# A helical minibinder against a bacterial glyoxalase-like domain protein

The target was a bacterial glyoxalase-like domain protein: MKTEASDCQLRVCLTVPDAVAALEWYANVFGGSEVMRMTYPGTEKIMHAEMKIGSSLLMICDEIADFVPRSARTLGNSPVTFMLYTADCDSLFERATASGAQVMMSPSDMFWGDRYCQVIDPFGNRWSLLTHKEDLSFEEMETRKNKFFASLEKSH

The starting design was a 74-residue minibinder: GDEAEEELREKILEAIEDFNEQVQYVYELMKDSGPDDPYARFAARRALFQLFVRFFFRLRDILEESEFEEERRR

In silico complex, binder last:
Amino acid sequence: MKTEASDCQLRVCLTVPDAVAALEWYANVFGGSEVMRMTYPGTEKIMHAEMKIGSSLLMICDEIADFVPRSARTLGNSPVTFMLYTADCDSLFERATASGAQVMMSPSDMFWGDRYCQVIDPFGNRWSLLTHKEDLSFEEMETRKNKFFASLEKSH
Amino acid sequence: GDEAEEELREKILEAIEDFNEQVQYVYELMKDSGPDDPYARFAARRALFQLFVRFFFRLRDILEESEFEEERRR
């Protein structure tokens, strides 16, 4: 971790329609570990919660009617894509879809050595799940690129 | 009919050509920075990811529009 050049830390606070369900979903699918939660007095609504996913900390709270921010589900889209680098993105993809995620892109090998897939979780958030499978040299990347586009040109 | 099939093919070819041009640009940037520099390769992979995702969904949109038009014709 940098010290003098970077003396701040970025944190994401994700607003969702059902934070209790989201905490459970992220634990089950991404192996997230809940750090803490705080509810609004007299309710089950999450005022603030924290979860570790690998080395990253995600803050989560419930969307409250007539207050900002709104969830991706309420907005109908999101300007954010979460990117998870993992040793086995296929396993995460399978757990996500079995748990109700919408498939946006099924796992595929990319010509530059990564494997990618993309889902939308039940709360409307977009996740790209990636595995770095091969560390290719420039020459190897160029060869794979040429083969990929040659294959596309043969498609009628 | 034949016009719809030709229009579909033209849209797919245009998307492929646009993606190819974008990928070439990324490769030129990587080459100019030092083709075996690990940082240049990491940056290229991140850029290629973004370009491919846009290409993938552009293709999906083209195909879905074609299927919708085919259903209306029936």
């Amino acid at each position: 971790m940098k010290t003098e050049a970077s003396d701040c830390q970025l944190r994401v606070c994700l607003t969702v329609p059902d934070a209790v369900a989201a905490l459970e979903w992220y634990a089950n699918v991404f192996g997230g570990s809940e750090v803490m939660r705080m509810t609004y007095p007299g309710t089950e609504k999450i005022m603030h919660a924290e979860m570790k996913i690998g080395s990253s900390l995600l803050m989560i709270c419930d969307e409250i009617a007539d207050f900002v921010p709104r969830s991706a589900r309420t907005l109908g889209n999101s300007p954010v894509t979460f990117m998870l680098y993992t040793a086995d993105c296929d396993s995460l993809f399978e757990r996500a879809t079995a748990s109700g995620a919408q498939v946006m892109m099924s796992p595929s090998d990319m010509f530059w050595g990564d494997r990618y897939c993309q889902v939308i979780d039940p709360f409307g958030n977009r996740w790209s799940l990636l595995t770095h499978k091969e560390d290719l040299s420039f020459e190897e990347m160029e060869t794979r690129k040429n083969k990929f586009f040659a294959s596309l040109e043969k498609s009628h | 009919g034949d016009e719809a099939e030709e229009e579909l093919r033209e849209k797919i070819l245009e998307a492929i050509e646009d993606f190819n041009e974008q990928v070439q640009y990324v490769y030129e940037l990587m080459k100019d920075s030092g083709p075996d520099d690990p940082y240049a390769r990491f940056a290229a992979r991140r850029a290629l990811f973004q370009l491919f995702v846009r290409f993938f969904f552009r293709l999906r949109d083209i195909l879905e529009e074609s299927e919708f038009e085919e259903e209306r014709r029936r």

The site had three parts. Target strands supplied M83, Y85, M104, M105, M110, D114, Y116, Q118, L130 and H132; loops supplied F111, W112, D135, L136, S137 and H156; and a helical stretch presented F138, M141, E142, K145, F148, F149 and L152. Binder helix 1 lay mainly along that stretch, while helix 2 crossed the strands and neighboring loops. Below, every residue numbered above 74 belongs to the target, and all others to the binder.

All structures and outcomes were computed, not measured by experiment. Each trial was built on the best design so far, called the reference, and compared with it.

## The patch around target F138

Trial 1 made M30Y/V53A. Binder M30 lay against target F138 and M141, while V53 in helix 2 only grazed Q118. After these mutations, the binder was predicted to bind more loosely. Y30 kept F138 but lost M141, A53 had no stable partner, and helix 1 lost packing on F148 and F149 despite new hydrogen bonds. A rigid ring may have fitted less well than methionine, though the two mutations were not separated.

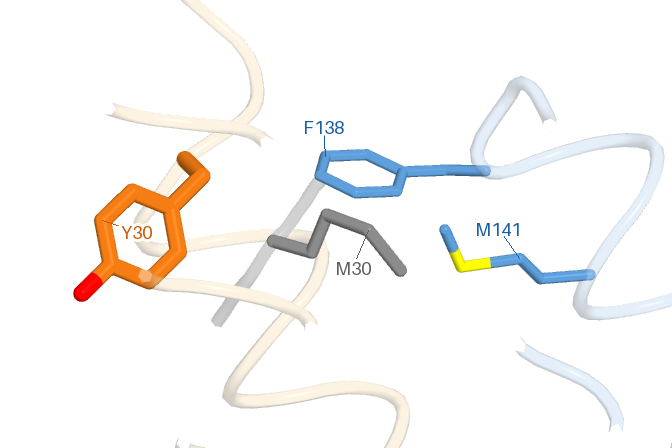
M30Y beside target F138 and M141, with the old side chain gray, the new one orange and target residues blue. The close-ups each come from a single predicted structure, whose polar contacts are dashed; the text goes by what most predictions agree on, which may be fewer bonds.

Trial 2 made K31F/P35L, at the end of helix 1 and in the following loop, where both original residues touched target F138. Binding was predicted to be severely compromised. The variant could not be placed reliably on the target, leaving no contacts to interpret. Losing the proline may have loosened the turn between the helices.

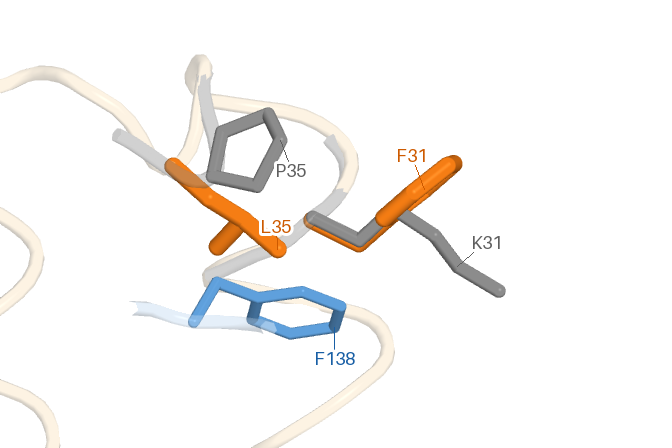
P35L and K31F near target F138, with the variant laid onto the earlier design's pose.

## The target's helical stretch and strand face

Trial 3 made Y27F/F49T. Y27 in helix 1 contacted target F138, M141, E142 and K145 and hydrogen-bonded to the M141 backbone; F49 in helix 2 covered M83, Y116, S128 and L130. In the modelled complex, this variant bound far more favorably, and it became the reference. F27 gave up the hydrogen bond but kept those neighbors and added F111. T49 touched only Y116, while binder L48 gained F111 and R41 gained M141. Removing a hydroxyl and a bulky ring may have let the helices settle around F111, but neither mutation can take the credit alone.

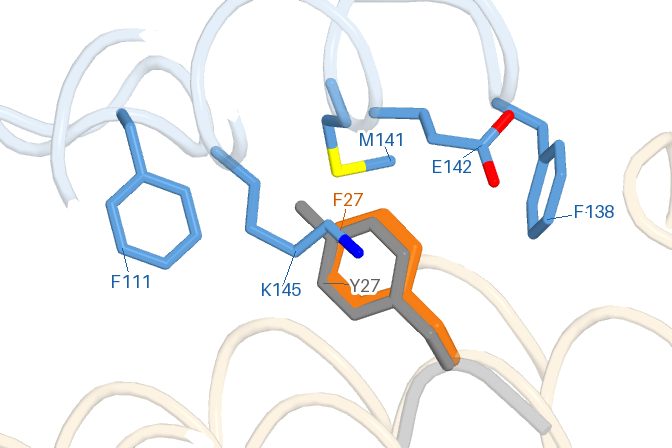
Y27F among target F111, F138, M141, E142 and K145.

Trial 4 made V23E/F42L. V23 in helix 1 sat against target F111, K145 and F149, whereas F42 in helix 2 only brushed Y85. The variant was predicted to perform far worse than the reference. E23 formed a salt bridge with K145, but it left both aromatic rings and approached the like-charged E142; L42 made no lasting contact. The ion pair probably could not repay putting a carboxylate in a largely nonpolar spot.

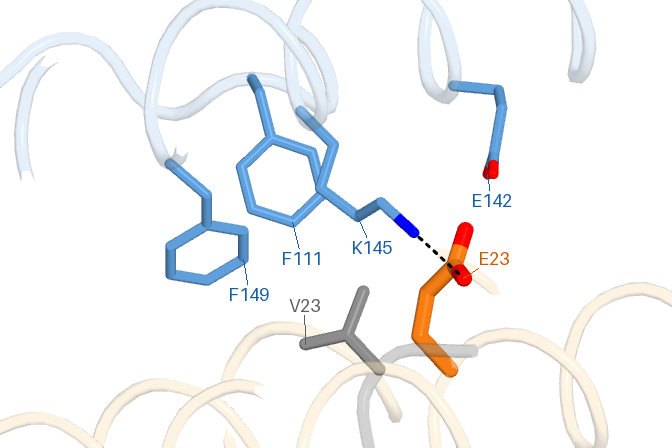
V23E with target F111, E142, K145 and F149.

## The F111–W112 loop and adjoining strands

Trial 5 made L48I/F56Y in helix 2. L48 rested on target F111 and W112, and F56 on M105. The resulting binder was expected to bind less tightly. Both new residues kept those partners, but F27 lost F111, and M30 and R41 lost M141. Isoleucine branches closer to the backbone than leucine, which might have shifted the packing nearby.

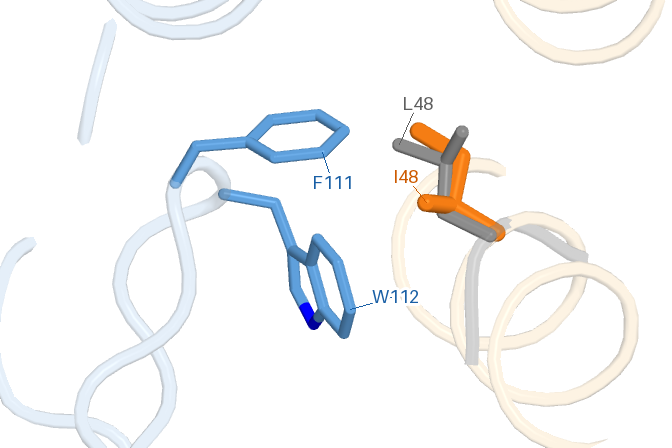
L48I against target F111 and W112.

Trial 6 made N20L/F52M. N20 in helix 1 touched target F149, and F52 in helix 2 contacted M105, M110 and W112. Predicted binding was essentially unchanged, and the reference stayed. L20 still met F149, while M52 kept M110 and W112 and traded M105 for F111 and F148. Flexible methionine apparently found another way to fill this hydrophobic space, although opposing effects of the two mutations could have cancelled.

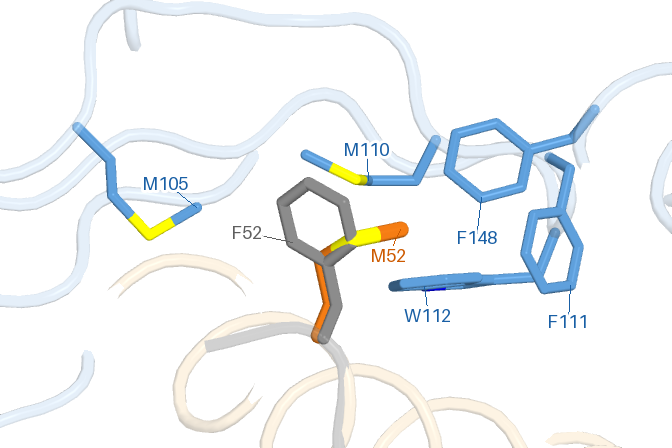
F52M among target M105, M110, F111, W112 and F148.

Trial 7 made P35D/F57Y. The loop proline touched target F138, and F57 in helix 2 lay on M104. The modelled variant bound less favorably than the reference. D35 hydrogen-bonded to the F138 backbone, and Y57 to Q118 and R126, but F27 lost F138 and M30 lost M141. The new polar contacts, which compete with water, perhaps did not make up for that packing.

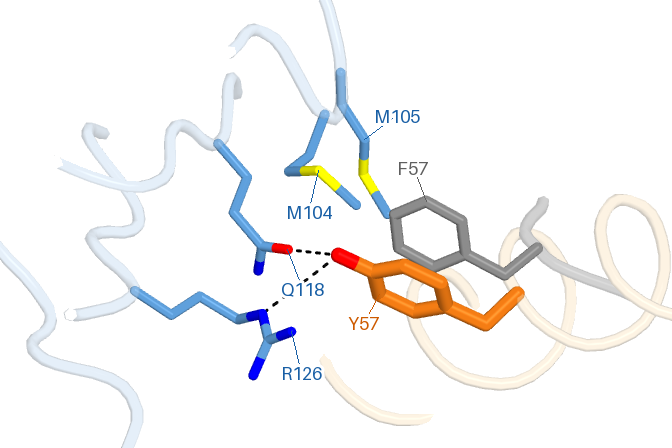
F57Y with target M104, M105, Q118 and R126.

Trial 8 made R9K/L48I. R9, early in helix 1, hydrogen-bonded to the backbone of target H156, and L48 contacted F111 and W112. The variant was predicted to perform worse than the reference. K9 had no persistent partner, and I48 kept both rings. As in trial 5, F27 lost F111 and M30 lost M141, which suggested that the shared isoleucine was disturbing helix 1.

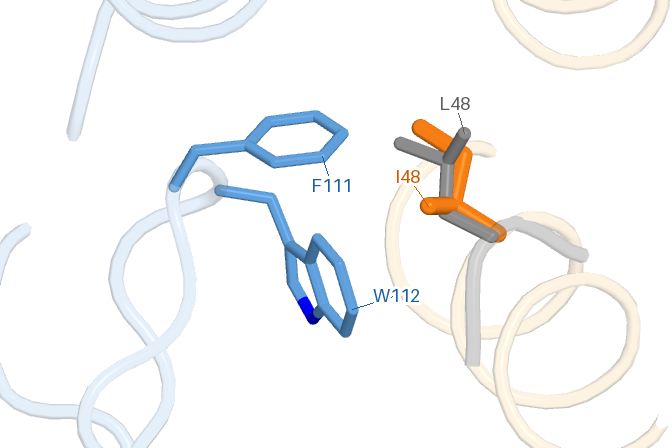
L48I beside target F111 and W112.

Trial 9 made T49A/F56L, where T49 touched target Y116 and F56 touched M105. After these mutations, the binder was predicted to bind much more loosely. A49 only skimmed M83, W112 and L130, while L56 reached M105 and Y116; F27 again lost F111. Shrinking both side chains may have left the strand face underfilled, despite new contacts from F52 and F57.

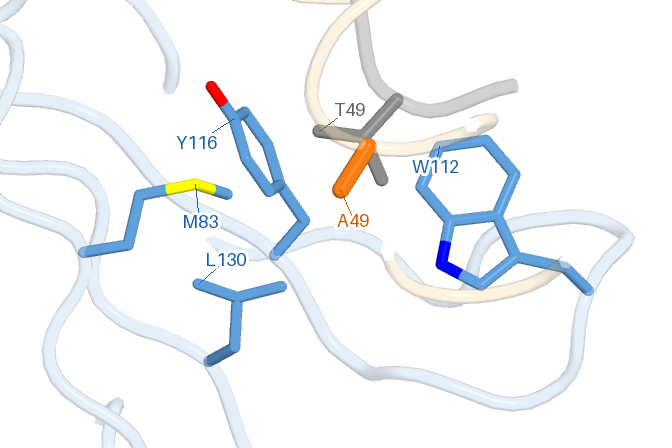
T49A near target M83, W112, Y116 and L130.

## The aromatic surface spanned by both binder helices

Trial 10 made I16A/L48M. I16 in helix 1 contacted target L152 and H156, and L48 sat on F111 and W112. Binding was predicted to suffer. A16 retained only L152, while M48 kept both aromatic partners. Reduced cover at the target's C-terminal end was a plausible cause, though methionine might also have fitted less snugly.

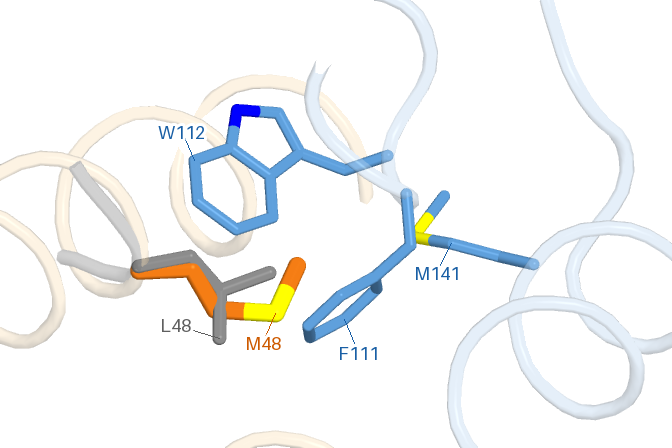
L48M with target F111, W112 and M141.

Trial 11 made F19E/R45L. F19 in helix 1 lay against target F148 and F149; R45 in helix 2 contacted W112 and H132 and formed a salt bridge with D114. In the model, the variant bound less favorably than the reference. E19 kept only F149 and L45 only W112. Each swap seemed chemically mismatched, one bringing charge to an aromatic patch and the other removing an acid's partner.

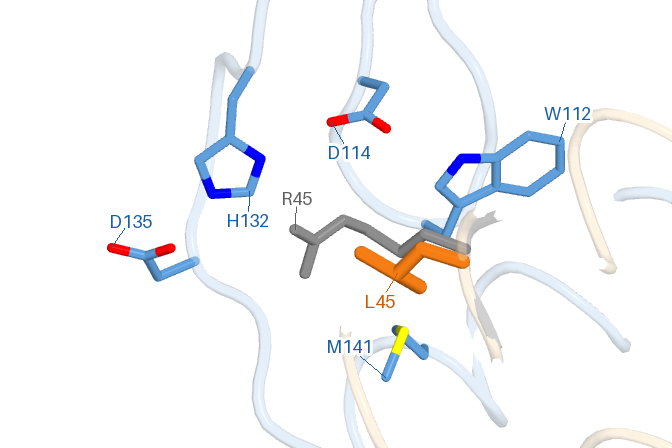
R45L with target W112, D114, H132, D135 and M141.

Trial 12 made F19W/Q24Y in helix 1. F19 contacted target F148 and F149, while Q24 barely reached K145. The variant was predicted to perform far worse than the reference. W19 kept both rings and added F111, but V23 lost F111 and F55 lost L152; Y24 found no stable partner. The larger indole may have gained its contact by displacing its neighbors.

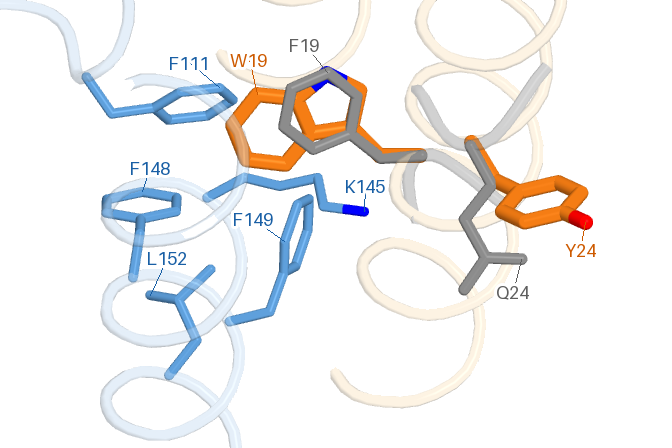
F19W and Q24Y with target F111, K145, F148, F149 and L152.

Trial 13 made L48K/F52Q in helix 2. L48 covered target F111 and W112, and F52 covered M105, M110 and W112. The binder was then expected to bind far more weakly. No dependable binding orientation emerged. A charge and an amide would both be costly to bury against these nonpolar residues, which probably undermined the center of the interface.

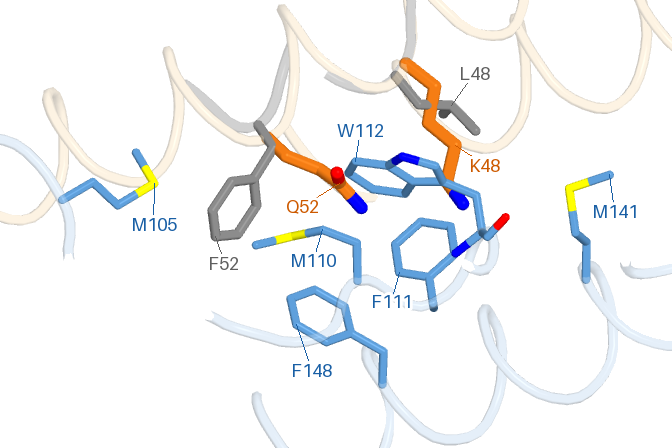
F52Q and L48K, laid onto the earlier design's pose, with target M105, M110, F111, W112, M141 and F148.

Trial 14 made V23M/F42W. V23 contacted target F111, K145 and F149, and F42 was marginally in touch with Y85. Binding was predicted to be badly impaired. M23 kept the rings but lost K145, W42 made no consistent contact, and L48 lost F111. With trial 4, this hinted that position 23 suited a compact side chain, but both trials also replaced F42, which could have mattered within the binder itself.

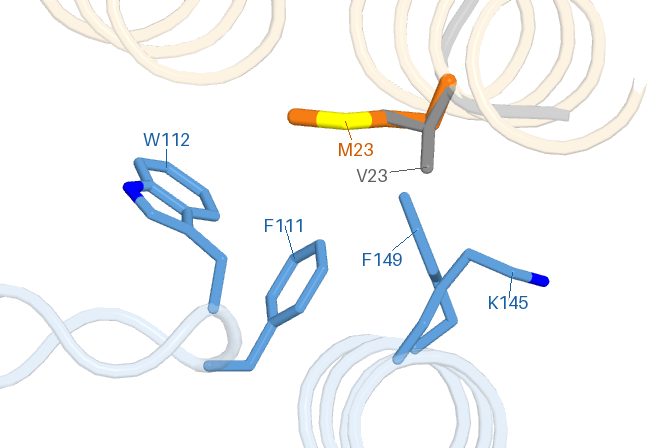
V23M with target F111, W112, K145 and F149.

## Binder helix 2, from target D135 across the strands

Trial 15 made R41K/V53A. R41 formed a salt bridge with target D135 and leaned on M141, while V53 now contacted Y116. The modelled variant bound more favorably and became the reference, retaining Y27F/F49T. K41 kept both interactions and added a hydrogen bond to the L136 backbone, and A53 still touched Y116. Binder T49 gained M83 and L130, and D36 hydrogen-bonded to the F138 backbone. Slimmer side chains may have let helix 2 sit closer. V53A had also appeared in the less favorable trial 1, with another partner and background, so its own contribution remained uncertain.

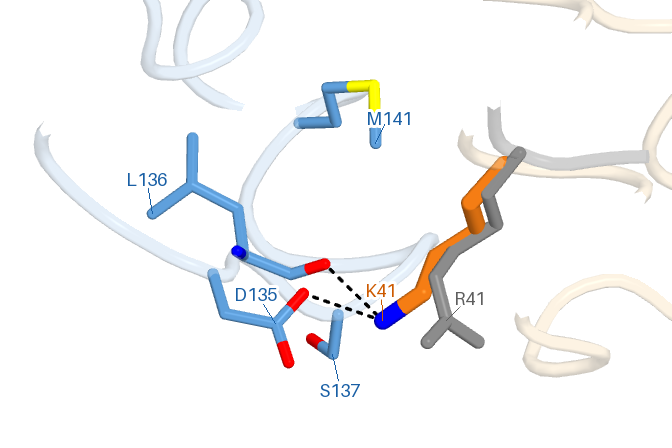
R41K with target D135, L136, S137 and M141.

Trial 16 made D36E/F52L. D36 in the loop hydrogen-bonded to the backbone of target F138, and F52 contacted M105, M110, W112 and Y116. The variant was predicted to perform worse than the new reference. E36 kept the hydrogen bond and L52 kept the same partners, though A53 lost Y116 and F57 lost M105. The contacts gave no clear explanation; leucine may simply have filled the space less completely.

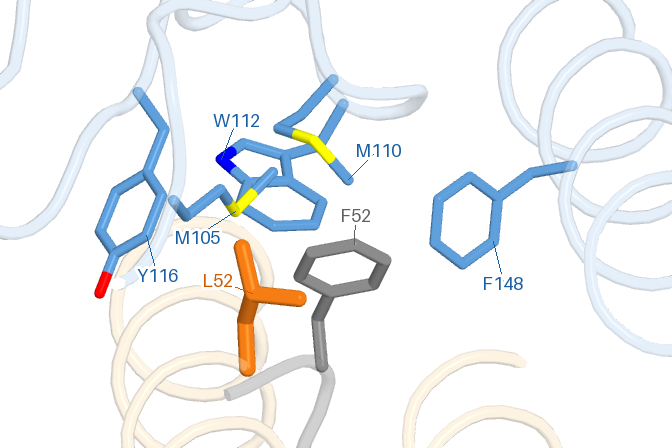
F52L among target M105, M110, W112, Y116 and F148.

Trial 17 made F19M/L48F. F19 lay on target F148 and F149, and L48 on F111 and W112. After these mutations, the binder was predicted to bind much less tightly. M19 lost F148. F48 kept both partners, but F52 lost M105 and Y116, and M30 lost M141. The ring at 48 may have wedged the surfaces apart while methionine at 19 covered too little.

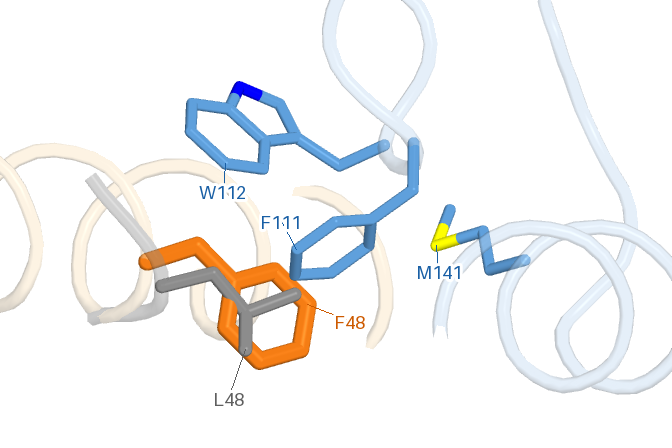
L48F with target F111, W112 and M141.

Trial 18 made T49A/F57A. T49 contacted target M83, Y116 and L130, and F57 contacted M104, M105 and Q118. Binding was predicted to be compromised. A49 made only glancing contacts and A57 none that lasted, although F56 and R60 picked up M104. As in trial 9, the strand face was probably left underpacked.

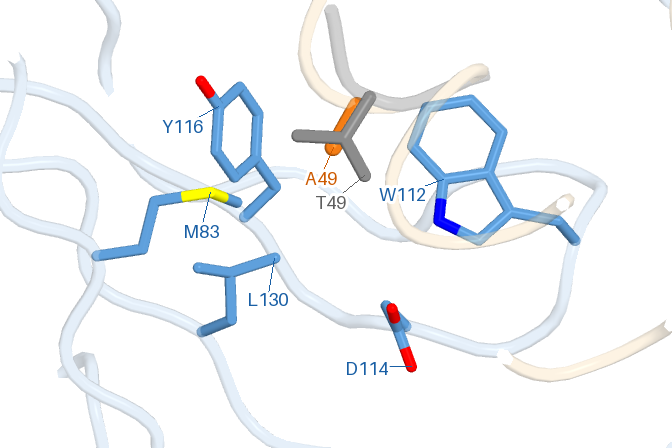
T49A near target M83, W112, D114, Y116 and L130.

## The complex and what the target wants

The best design came from trial 15 and carried Y27F/R41K/F49T/V53A. Its modelled interface was confident, and it was predicted to bind far more favorably than the start.

Its sequence was: GDEAEEELREKILEAIEDFNEQVQYVFELMKDSGPDDPYAKFAARRALTQLFARFFFRLRDILEESEFEEERRR

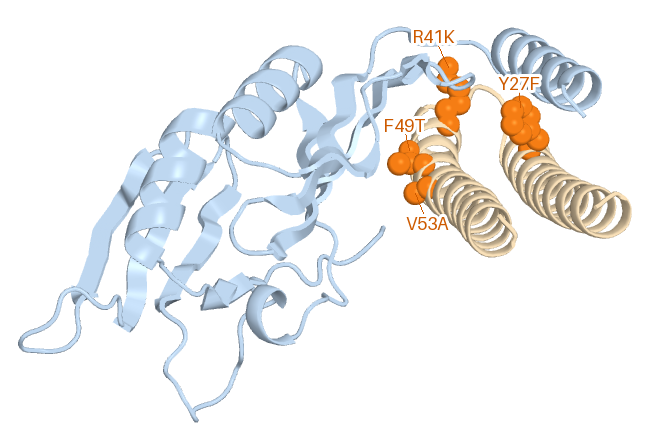
The whole final complex, with the target pale blue, the binder pale orange and side chains that differ from the start as orange spheres.

Because mutations came in pairs, preferences at single positions remain inferences. The predictions favored a closely fitted hydrophobic center, with binder L48 on target F111 and W112 and phenylalanine, or possibly methionine, at 52. Along helix 1, they favored I16 against L152, F19 against F148 and F149, a compact V23, and F27 and M30 against F138 and M141. On the strands, they favored modest side chains at 49 and 53, with threonine preferred to alanine at 49, and phenylalanines at 56 and 57 over M104 and M105.

At the rim, the predictions favored positive charges, K41 for target D135 and R45 for D114, along with a loop that kept P35. They disfavored charged or polar replacements at 19, 23, 48 and 52, extra bulk at 19, 23 and 48, and new hydrogen bonds or salt bridges gained at the expense of packing around target F111, F138 and M141.